Substitutions in a minibinder against kynurenine formamidase

The target is bacterial kynurenine formamidase.

Target sequence: MSRRIVDLTLPIRAHFRWRVERSRTGDFARGDIFEITQLRFPVHAFTHMDSPRHFVPDGPTTSDIPLSATIGEAAVIDLADVGPMTAIESGRLAERAGHVRRGDIVLLRTGWYARRSIDDPAFWLEAPWLERDAAVWLRDRGVRACGFDFPQDYTIRFLLAGEVRPREEHVTHFELLAHGVILIEYLTNTLQLVSPRVEFFALPLFVPDADGAPVRAIAWEAEGSA

Starting binder sequence: MTPEQRRRHIRKVLDNFDYLLEQAEKDPDSKLLKRLARMVKRNLDKLMEQIKDSEHPENIENRKMYKKILKDHNAEGLEKED

In silico complex, binder last:
């Protein structure tokens, strides 16, 4: 049985939005016998998992989320036809999601990363977004986690400017995360997935009591599956 | 938002603004980075107006930090460009 691994993870590197501090405390160029790298960056940056604590006071942390919440069978919902500045509504999901089962992880694939660079403000400012009815639709279908390859909430535009918005306007946080549906944000390479169902892994770094964590996200799929 | 929450929020936006201006200086051809910097500045101008008469030490520092960031990056007139 031939299988392939698709790496769905953004590299952690210098970025205009997500401040990354990278230094060496051990460096061969200075005559040290080890290279030792230190990183400092927000856990809600690049490919990462949100826990409910991110949005719900006293909510579950990454320590409280079982690994099975983000490991297992995932349905890929094809949204590659969605253009810039376009709302994704429940009707569009309903048309594309006949293969979604209760308890699934779902991956919402727009391919946005191929149309706007993650290194450019346009990735956020011009993105499609998930409407409230679409988020509720996913929750009502019993999904346990949602993965996104685009900045899925309209409010990201205000957040980039440092504006505070009412809690209910953060649609996927309010309708999904606050109801225990885990969010996996900033997936990439999703257009490489050929199967409508894959085995998905988003393994968070074990940071006790954290509101989120960086993940290495991958999918296993059979080559030539049909 | 409580006054304490506002003081902390302003500090975070100031830190982000300083960093964003550095990024825009490293990529001077990016019209979108400059546009984002103008959006952040407009928000900071509103926030500074909200605290203009505050005598709280953290807000005194927030106002000083904003003036320093604007001076260090020559950004006092940033929003006047299209």
């Amino acid at each position: 049985m031939s299988r392939r691994i698709v790496d769905l993870t953004l590299p952690i590197r210098a970025h205009f939005r997500w401040r990354v501090e990278r230094s060496r405390t051990g460096d061969f160029a200075r005559g040290d016998i080890f290279e030792i790298t230190q990183l400092r960056f927000p856990v809600h940056a690049f490919t990462h998992m949100d826990s409910p604590r991110h949005f719900v006071p006293d909510g579950p942390t990454t320590s409280d989320i079982p690994l099975s919440a983000t490991i297992g069978e995932a349905a890929v919902i094809d949204l590659a036809d969605v253009g810039p500045m376009t709302a994704i509504e429940s009707g569009r999901l309903a048309e594309r999601a006949g293969h979604v089962r209760r308890g699934d992880i779902v991956l919402l694939r727009t391919g946005w990363y191929a149309r706007r660079s993650i290194d450019d403000p346009a990735f956020w400012l011009e993105a499609p977004w998930l409407e409230r009815d679409a988020a509720v639709w996913l929750r009502d279908r019993g999904v346990r986690a949602c993965g996104f390859d685009f900045p899925q909430d309209y409010t990201i535009r205000f957040l980039l400017a440092g504006e505070v918005r009412p809690r209910e306007e953060h649609v996927t946080h309010f309708e999904l995360l606050a109801h225990g549906v885990i969010l996996i944000e900033y997936l990439t390479n999703t257009l490489q997935l050929v199967s409508p169902r894959v085995e998905f892994f988003a393994l968070p770094l074990f940071v006790p009591d954290a509101d989120g964590a960086p993940v290495r996200a991958i999918a296993w799929e059979a080559e030539g599956s049909a | 938002m409580t006054p304490e929450q506002r003081r902390r929020h302003i500090r975070k936006v100031l830190d982000n603004f300083d960093y964003l201006l550095e990024q825009a200086e490293k990529d001077p051809d990016s019209k979108l980075l400059k546009r984002l910097a103008r959006m952040v500045k407009r928000n900071l101008d509103k926030l500074m107006e909200q605290i203009k008469d505050s005598e709280h030490p953290e807000n005194i520092e927030n106002r000083k930090m904003y003036k320093k960031i604007l001076k260090d990056h020559n950004a006092e007139g940033l929003e006047k460009e299209d």

All structures and binding effects described here are computed, and none has been measured.

Trial 1. The binder substitutions Y19R/Q23H have a strongly negative predicted effect relative to the parent sequence, meaning the best design so far. Both lie in helix 1, where Y19 hydrogen-bonds to the backbone of target H15 and rests against target F16 and R19, while Q23 also touches F16. The variant cannot be placed reliably on the target, so its contacts are unknown. Trading an aromatic ring for a positive charge beside target R19 is a plausible cost, though Q23H may contribute.

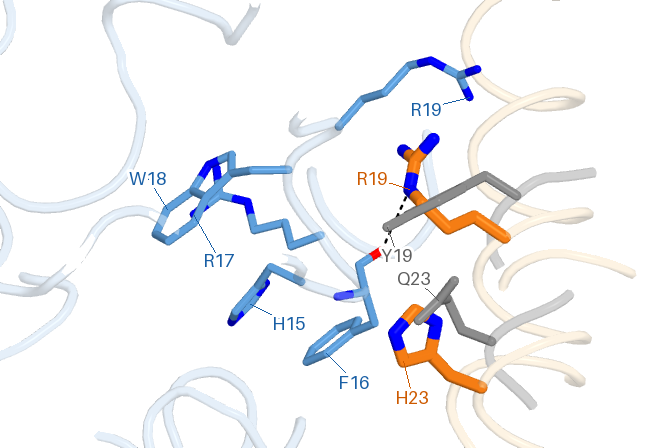
Y19R/Q23H, with old side chains in gray, new ones in orange, and target H15, F16, R17, W18 and R19 in blue. Throughout, dashed lines are the polar contacts of just the one model drawn; some don't hold up in repeat predictions, and the text doesn't count them.

Trial 2. For L20E/V40L, the predicted effect is strongly negative. In the parent sequence, L20 of helix 1 only grazes target F16, and V40 of helix 2 sits against target A161. No dependable binding arrangement emerges for the variant. Glutamate may put a charge where the binder needs nonpolar packing, or leucine may fit poorly in the space valine occupies.

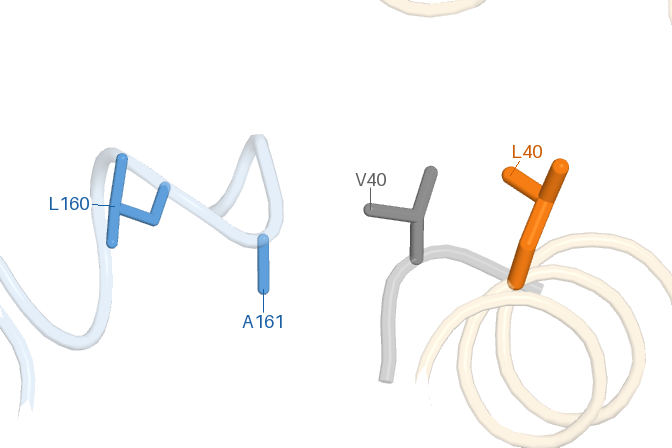
V40L near target L160 and A161, with the variant overlaid on the pose of the parent sequence.

Trial 3. V13I/L20V gives a negative predicted effect. Binder V13, in helix 1, lies against target G162, and binder L20 is at the fringe of target F16. Both substitutions preserve hydrophobic character, yet the position of the variant on the target is uncertain. Shape may be the issue: glycine allows a close approach that a larger isoleucine could obstruct, while valine is shorter than leucine and less favorable in a helix.

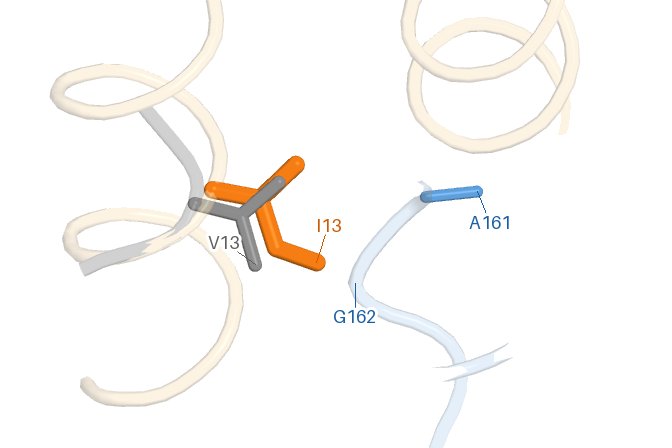
V13I beside target A161 and G162.

Trial 4. With L20Q/N43A, the predicted effect is negative. Binder N43, in helix 2, hydrogen-bonds to the backbone of target A161 and G162 and contacts E163. The model of the variant is too uncertain to read, but an alanine side chain cannot make those bonds. Their loss is a likely cost, although it cannot be separated from that of placing polar glutamine at binder position 20.

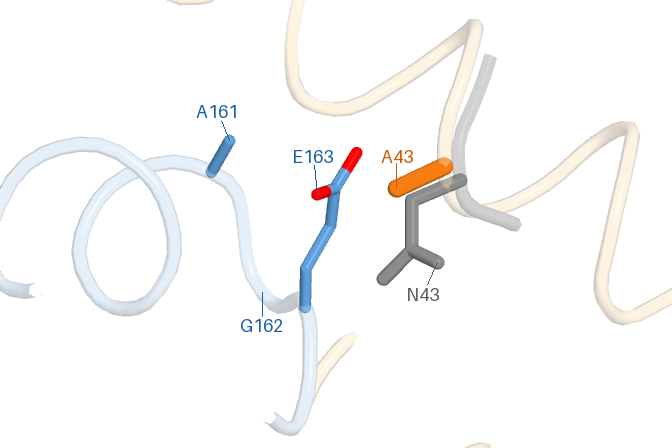
N43A with target A161, G162 and E163.

Trial 5. The pair L33Y/N43Y is negative in its predicted effect. In helix 2 of the parent sequence, L33 makes nonpolar contact with target F16 and P121, while N43 bonds to the target backbone. No reliable complex is obtained. Tyrosine is probably too long to reproduce the hydrogen bonds of asparagine, and its rigid ring could also crowd the site around binder position 33.

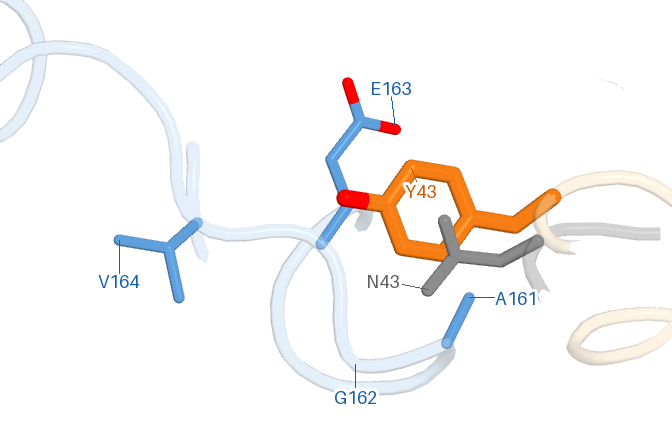
N43Y alongside target A161, G162, E163 and V164.

Trial 6. Y19E/N43Y has a strongly negative predicted effect. It replaces both the binder tyrosine that bonds to target H15 and the asparagine that bonds to target A161 and G162, and the new contacts cannot be assigned. Glutamate might seem a natural partner for target R19, but any such attraction fails to rescue this pair. Disturbing both regions of the interface at once may explain the size of the loss.

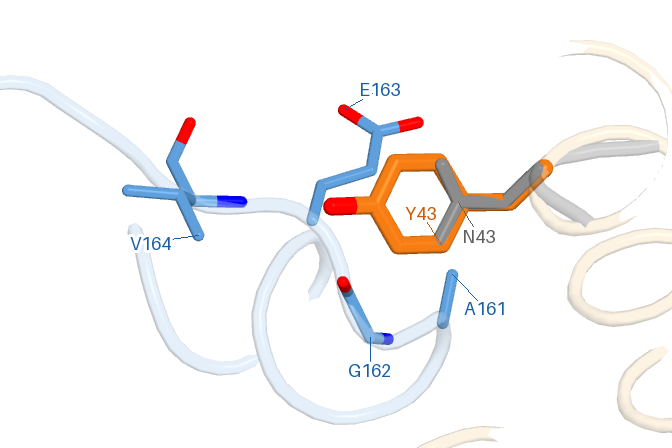
N43Y near target A161, G162, E163 and V164, with the variant superimposed on the pose of the parent sequence.

Trial 7. The predicted effect of N59E is neutral. This binder position lies in helix 3, and neither asparagine nor glutamate makes a lasting contact with the target. The added charge appears to have no partner across the interface, and the substitution is not kept.

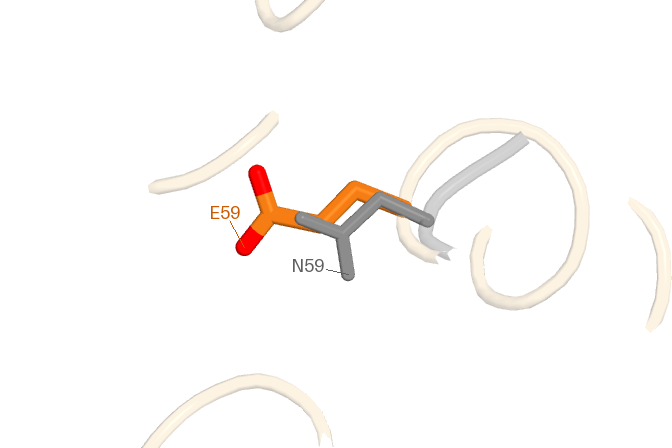
N59E, with no target residue near enough to be drawn.

Trial 8. L33F/V40F produces a strongly negative predicted effect. Both substitutions put aromatic rings on the contact face of helix 2, where L33 meets target F16 and P121 and V40 meets target A161. The variant has no trustworthy placement. Crowding is a reasonable inference, since a bulky ring at either site could hold the helix away from the target.

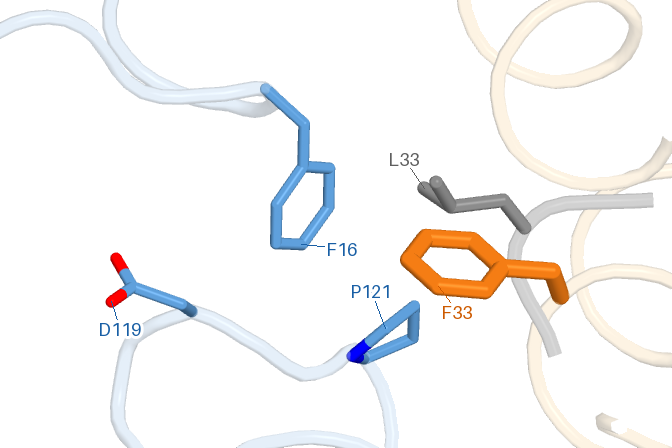
L33F with target F16, D119 and P121.

Trial 9. For V40I, the predicted effect is neutral, and the parent sequence is retained. Isoleucine rests against target A161 just as valine does. Both branch at the beta carbon, unlike the leucine and phenylalanine of trials 2 and 8, so the site may prefer that shape. The inference is tentative because each of those trials includes a second substitution.

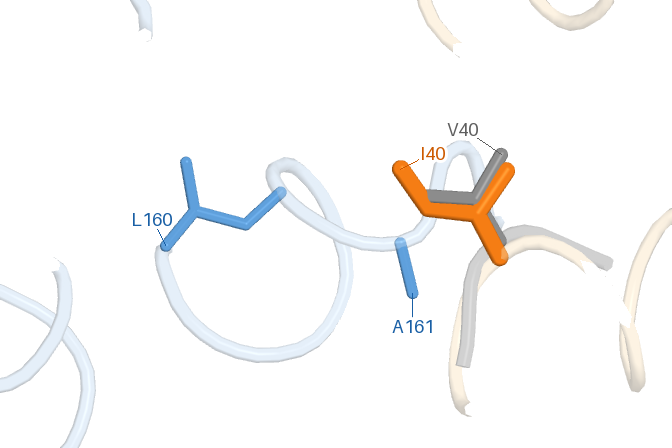
V40I next to target L160 and A161.

Trial 10. Q23E is neutral in its predicted effect and is not adopted. Glutamate has nearly the shape of glutamine and keeps the contact with target F16. This suggests that the contact depends on the body of the side chain more than on whether it ends in an amide or a charge.

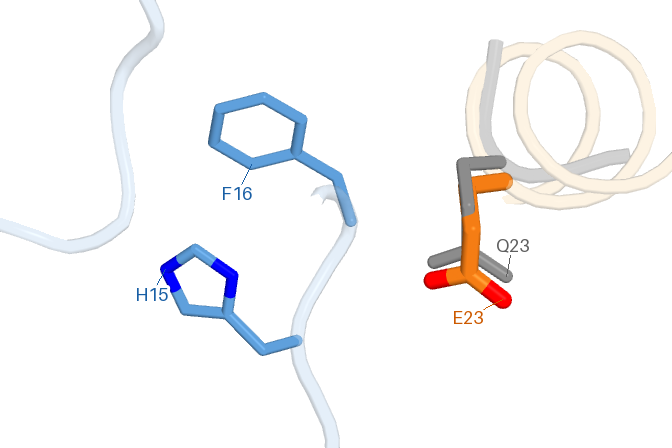
Q23E beside target H15 and F16.

Trial 11. L33M has a positive predicted effect and enters the parent sequence. Methionine touches target F16 and P121, as leucine does, so the contacts alone do not explain the gain. Its flexible, unbranched chain may settle more closely against these rings, and sulfur often interacts favorably with aromatic groups. That reading also fits the losses with rigid tyrosine and phenylalanine here, although neither is tested alone.

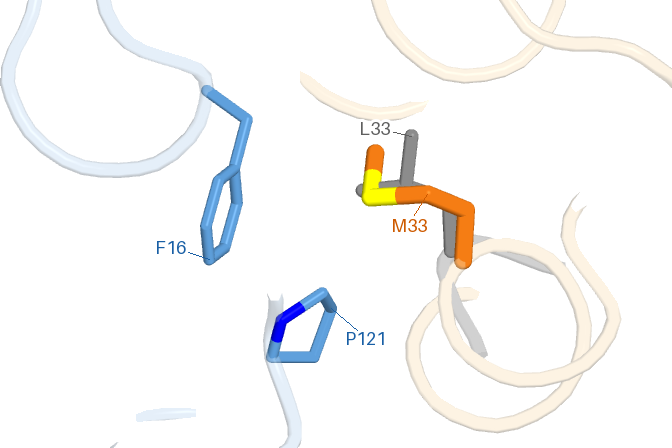
L33M with target F16 and P121.

Trial 12. With E79S, the predicted effect is neutral. The position is in a loop near the C terminus of the binder, where neither residue engages the target persistently. Removing this charge seems to matter little, and the parent sequence keeps E79.

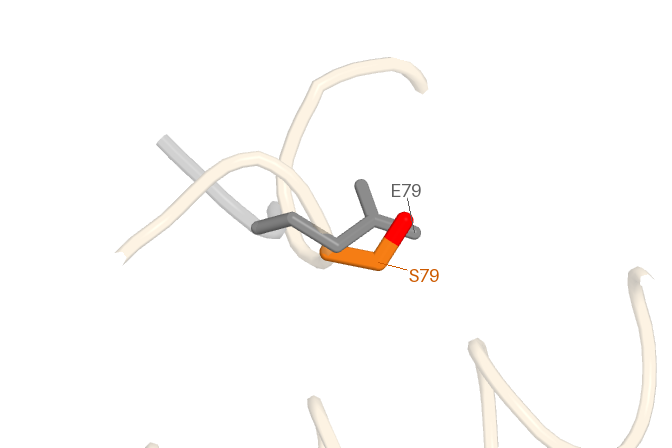
E79S, with no target residue within drawing distance.

Trial 13. The predicted effect of K26A/L32G is positive, and both substitutions are carried forward. Binder position 26, in helix 1, has no stable target contact before or after. In helix 2, L32 lies against target P121 and A122, whereas glycine only brushes D120 and P121. Meanwhile binder R35 gains a contact with target L125 and a salt bridge to target E126. Removing the leucine side chain may let the helix settle so that R35 reaches these partners, but a contribution from K26A cannot be excluded.

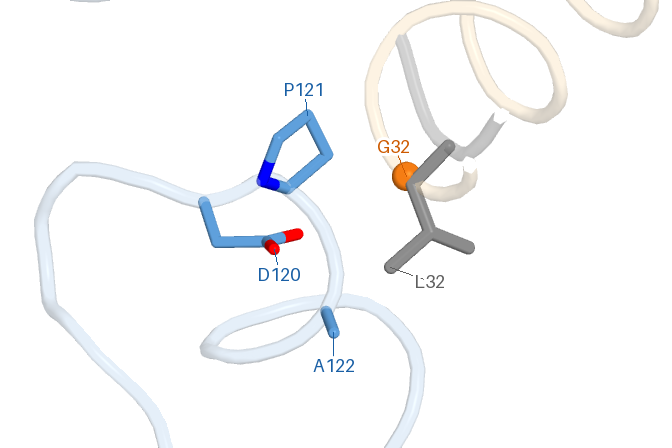
L32G near target D120, P121 and A122.

Trial 14. Q23W/D27N yields a positive predicted effect, and the variant becomes the parent sequence. Where glutamine touches only target F16, tryptophan spreads across A14, H15 and F16. Binder position 27, in a loop, makes no sustained target contact in either form. Nearby, binder S30 gains a hydrogen bond to target D120, while the salt bridge from binder R35 to target E126 is lost. Wider coverage of the target loop by the indole ring is a plausible source of the gain, though D27N could help by adjusting the binder loop.

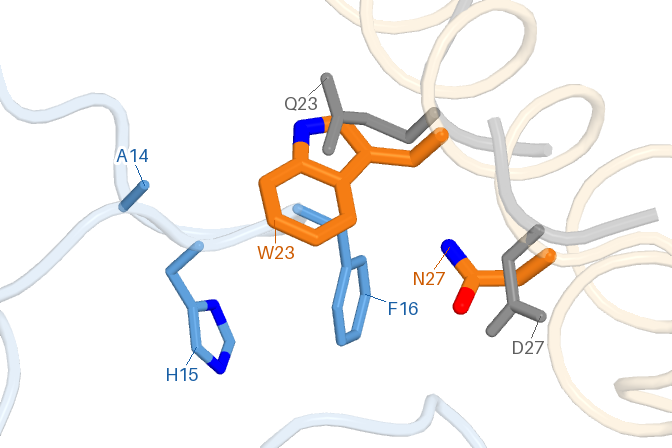
Q23W/D27N with target A14, H15 and F16.

Trial 15. Y19N has a neutral predicted effect, so tyrosine stays. In the parent sequence, Y19 hydrogen-bonds to the backbone of target H15 and lies against H15, F16 and R19. Asparagine bonds to the backbone of target F16 instead and still touches R19. The ring thus seems dispensable in this setting, perhaps because a backbone hydrogen bond survives. The charged residues of trials 1 and 6 may be less able to supply one, though both come with other changes.

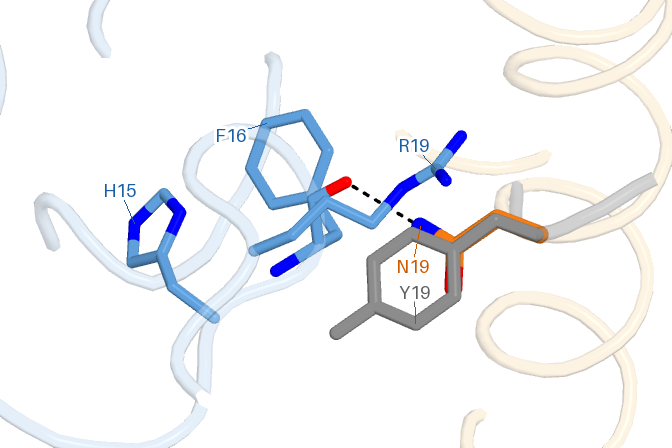
Y19N beside target H15, F16 and R19.

Trial 16. For W23F/R35K, the predicted effect is negative, and neither substitution is kept. Phenylalanine retains contact with target H15 and F16 but no longer reaches A14. Lysine in helix 2 touches target L125, as arginine does. Reduced coverage by the smaller ring is the visible difference and a possible cause, but the exchange of arginine for lysine may also count.

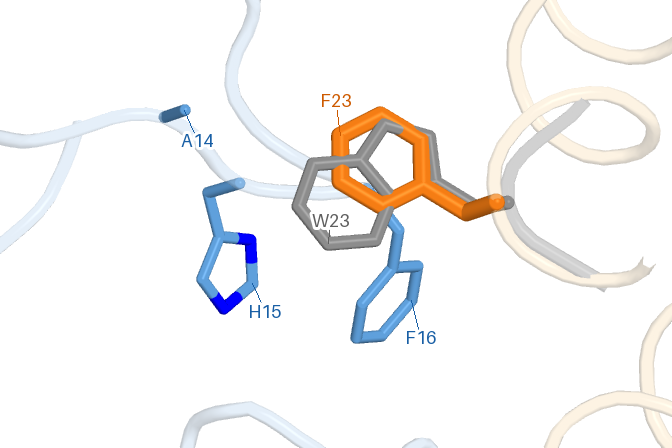
W23F with target A14, H15 and F16.

The best design overall is that of trial 14, which carries Q23W/K26A/D27N/L32G/L33M. Relative to the starting binder, the combined predicted effect is strongly positive, and the interface is modelled with confidence.

Final binder sequence: MTPEQRRRHIRKVLDNFDYLLEWAEANPDSKGMKRLARMVKRNLDKLMEQIKDSEHPENIENRKMYKKILKDHNAEGLEKED

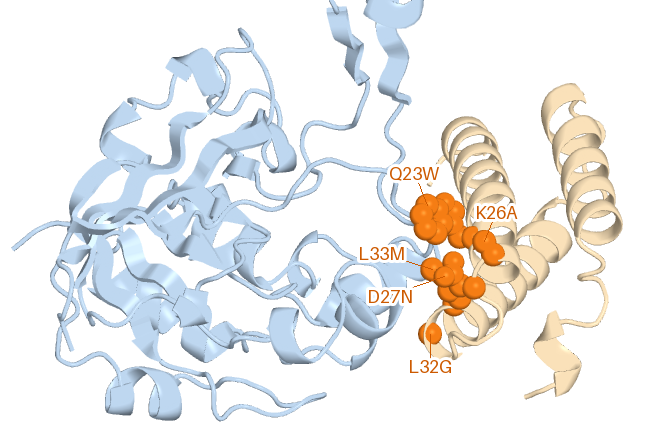
The whole final complex, with the target in pale blue, the binder in pale orange, and side chains that differ from the start as orange spheres.

The predictions favor a binder that covers the target loop around F16 while bonding to exposed backbone there and at A161 and G162. Around target F16, they favor broad tryptophan at binder position 23 and flexible methionine at 33, the latter being the only gain traced to a single substitution. Position 19 appears to suit an uncharged hydrogen-bonding residue, either tyrosine or asparagine. Along target L160 to V164, binder H9 and N43 supply the backbone hydrogen bonds, and M1, V13, L36, M39 and V40 provide nonpolar contact, with isoleucine tolerated at 40. Of these, M1, H9, L36 and M39 are supported only by their modelled contacts. Along target D120 to L125, the favored arrangement has glycine at binder position 32, S30 bonding to target D120, and R35 lying against target L125.

The predictions disfavor variants with a charge at binder position 19, aromatic rings at 33 or 40, leucine at 40, isoleucine at 13, the pair W23F/R35K, or replacements of L20 or N43. Each of these cautions rests on paired substitutions, so the share of any single residue remains uncertain. Charge changes away from the interface, at binder positions 59 and 79, offer no predicted benefit.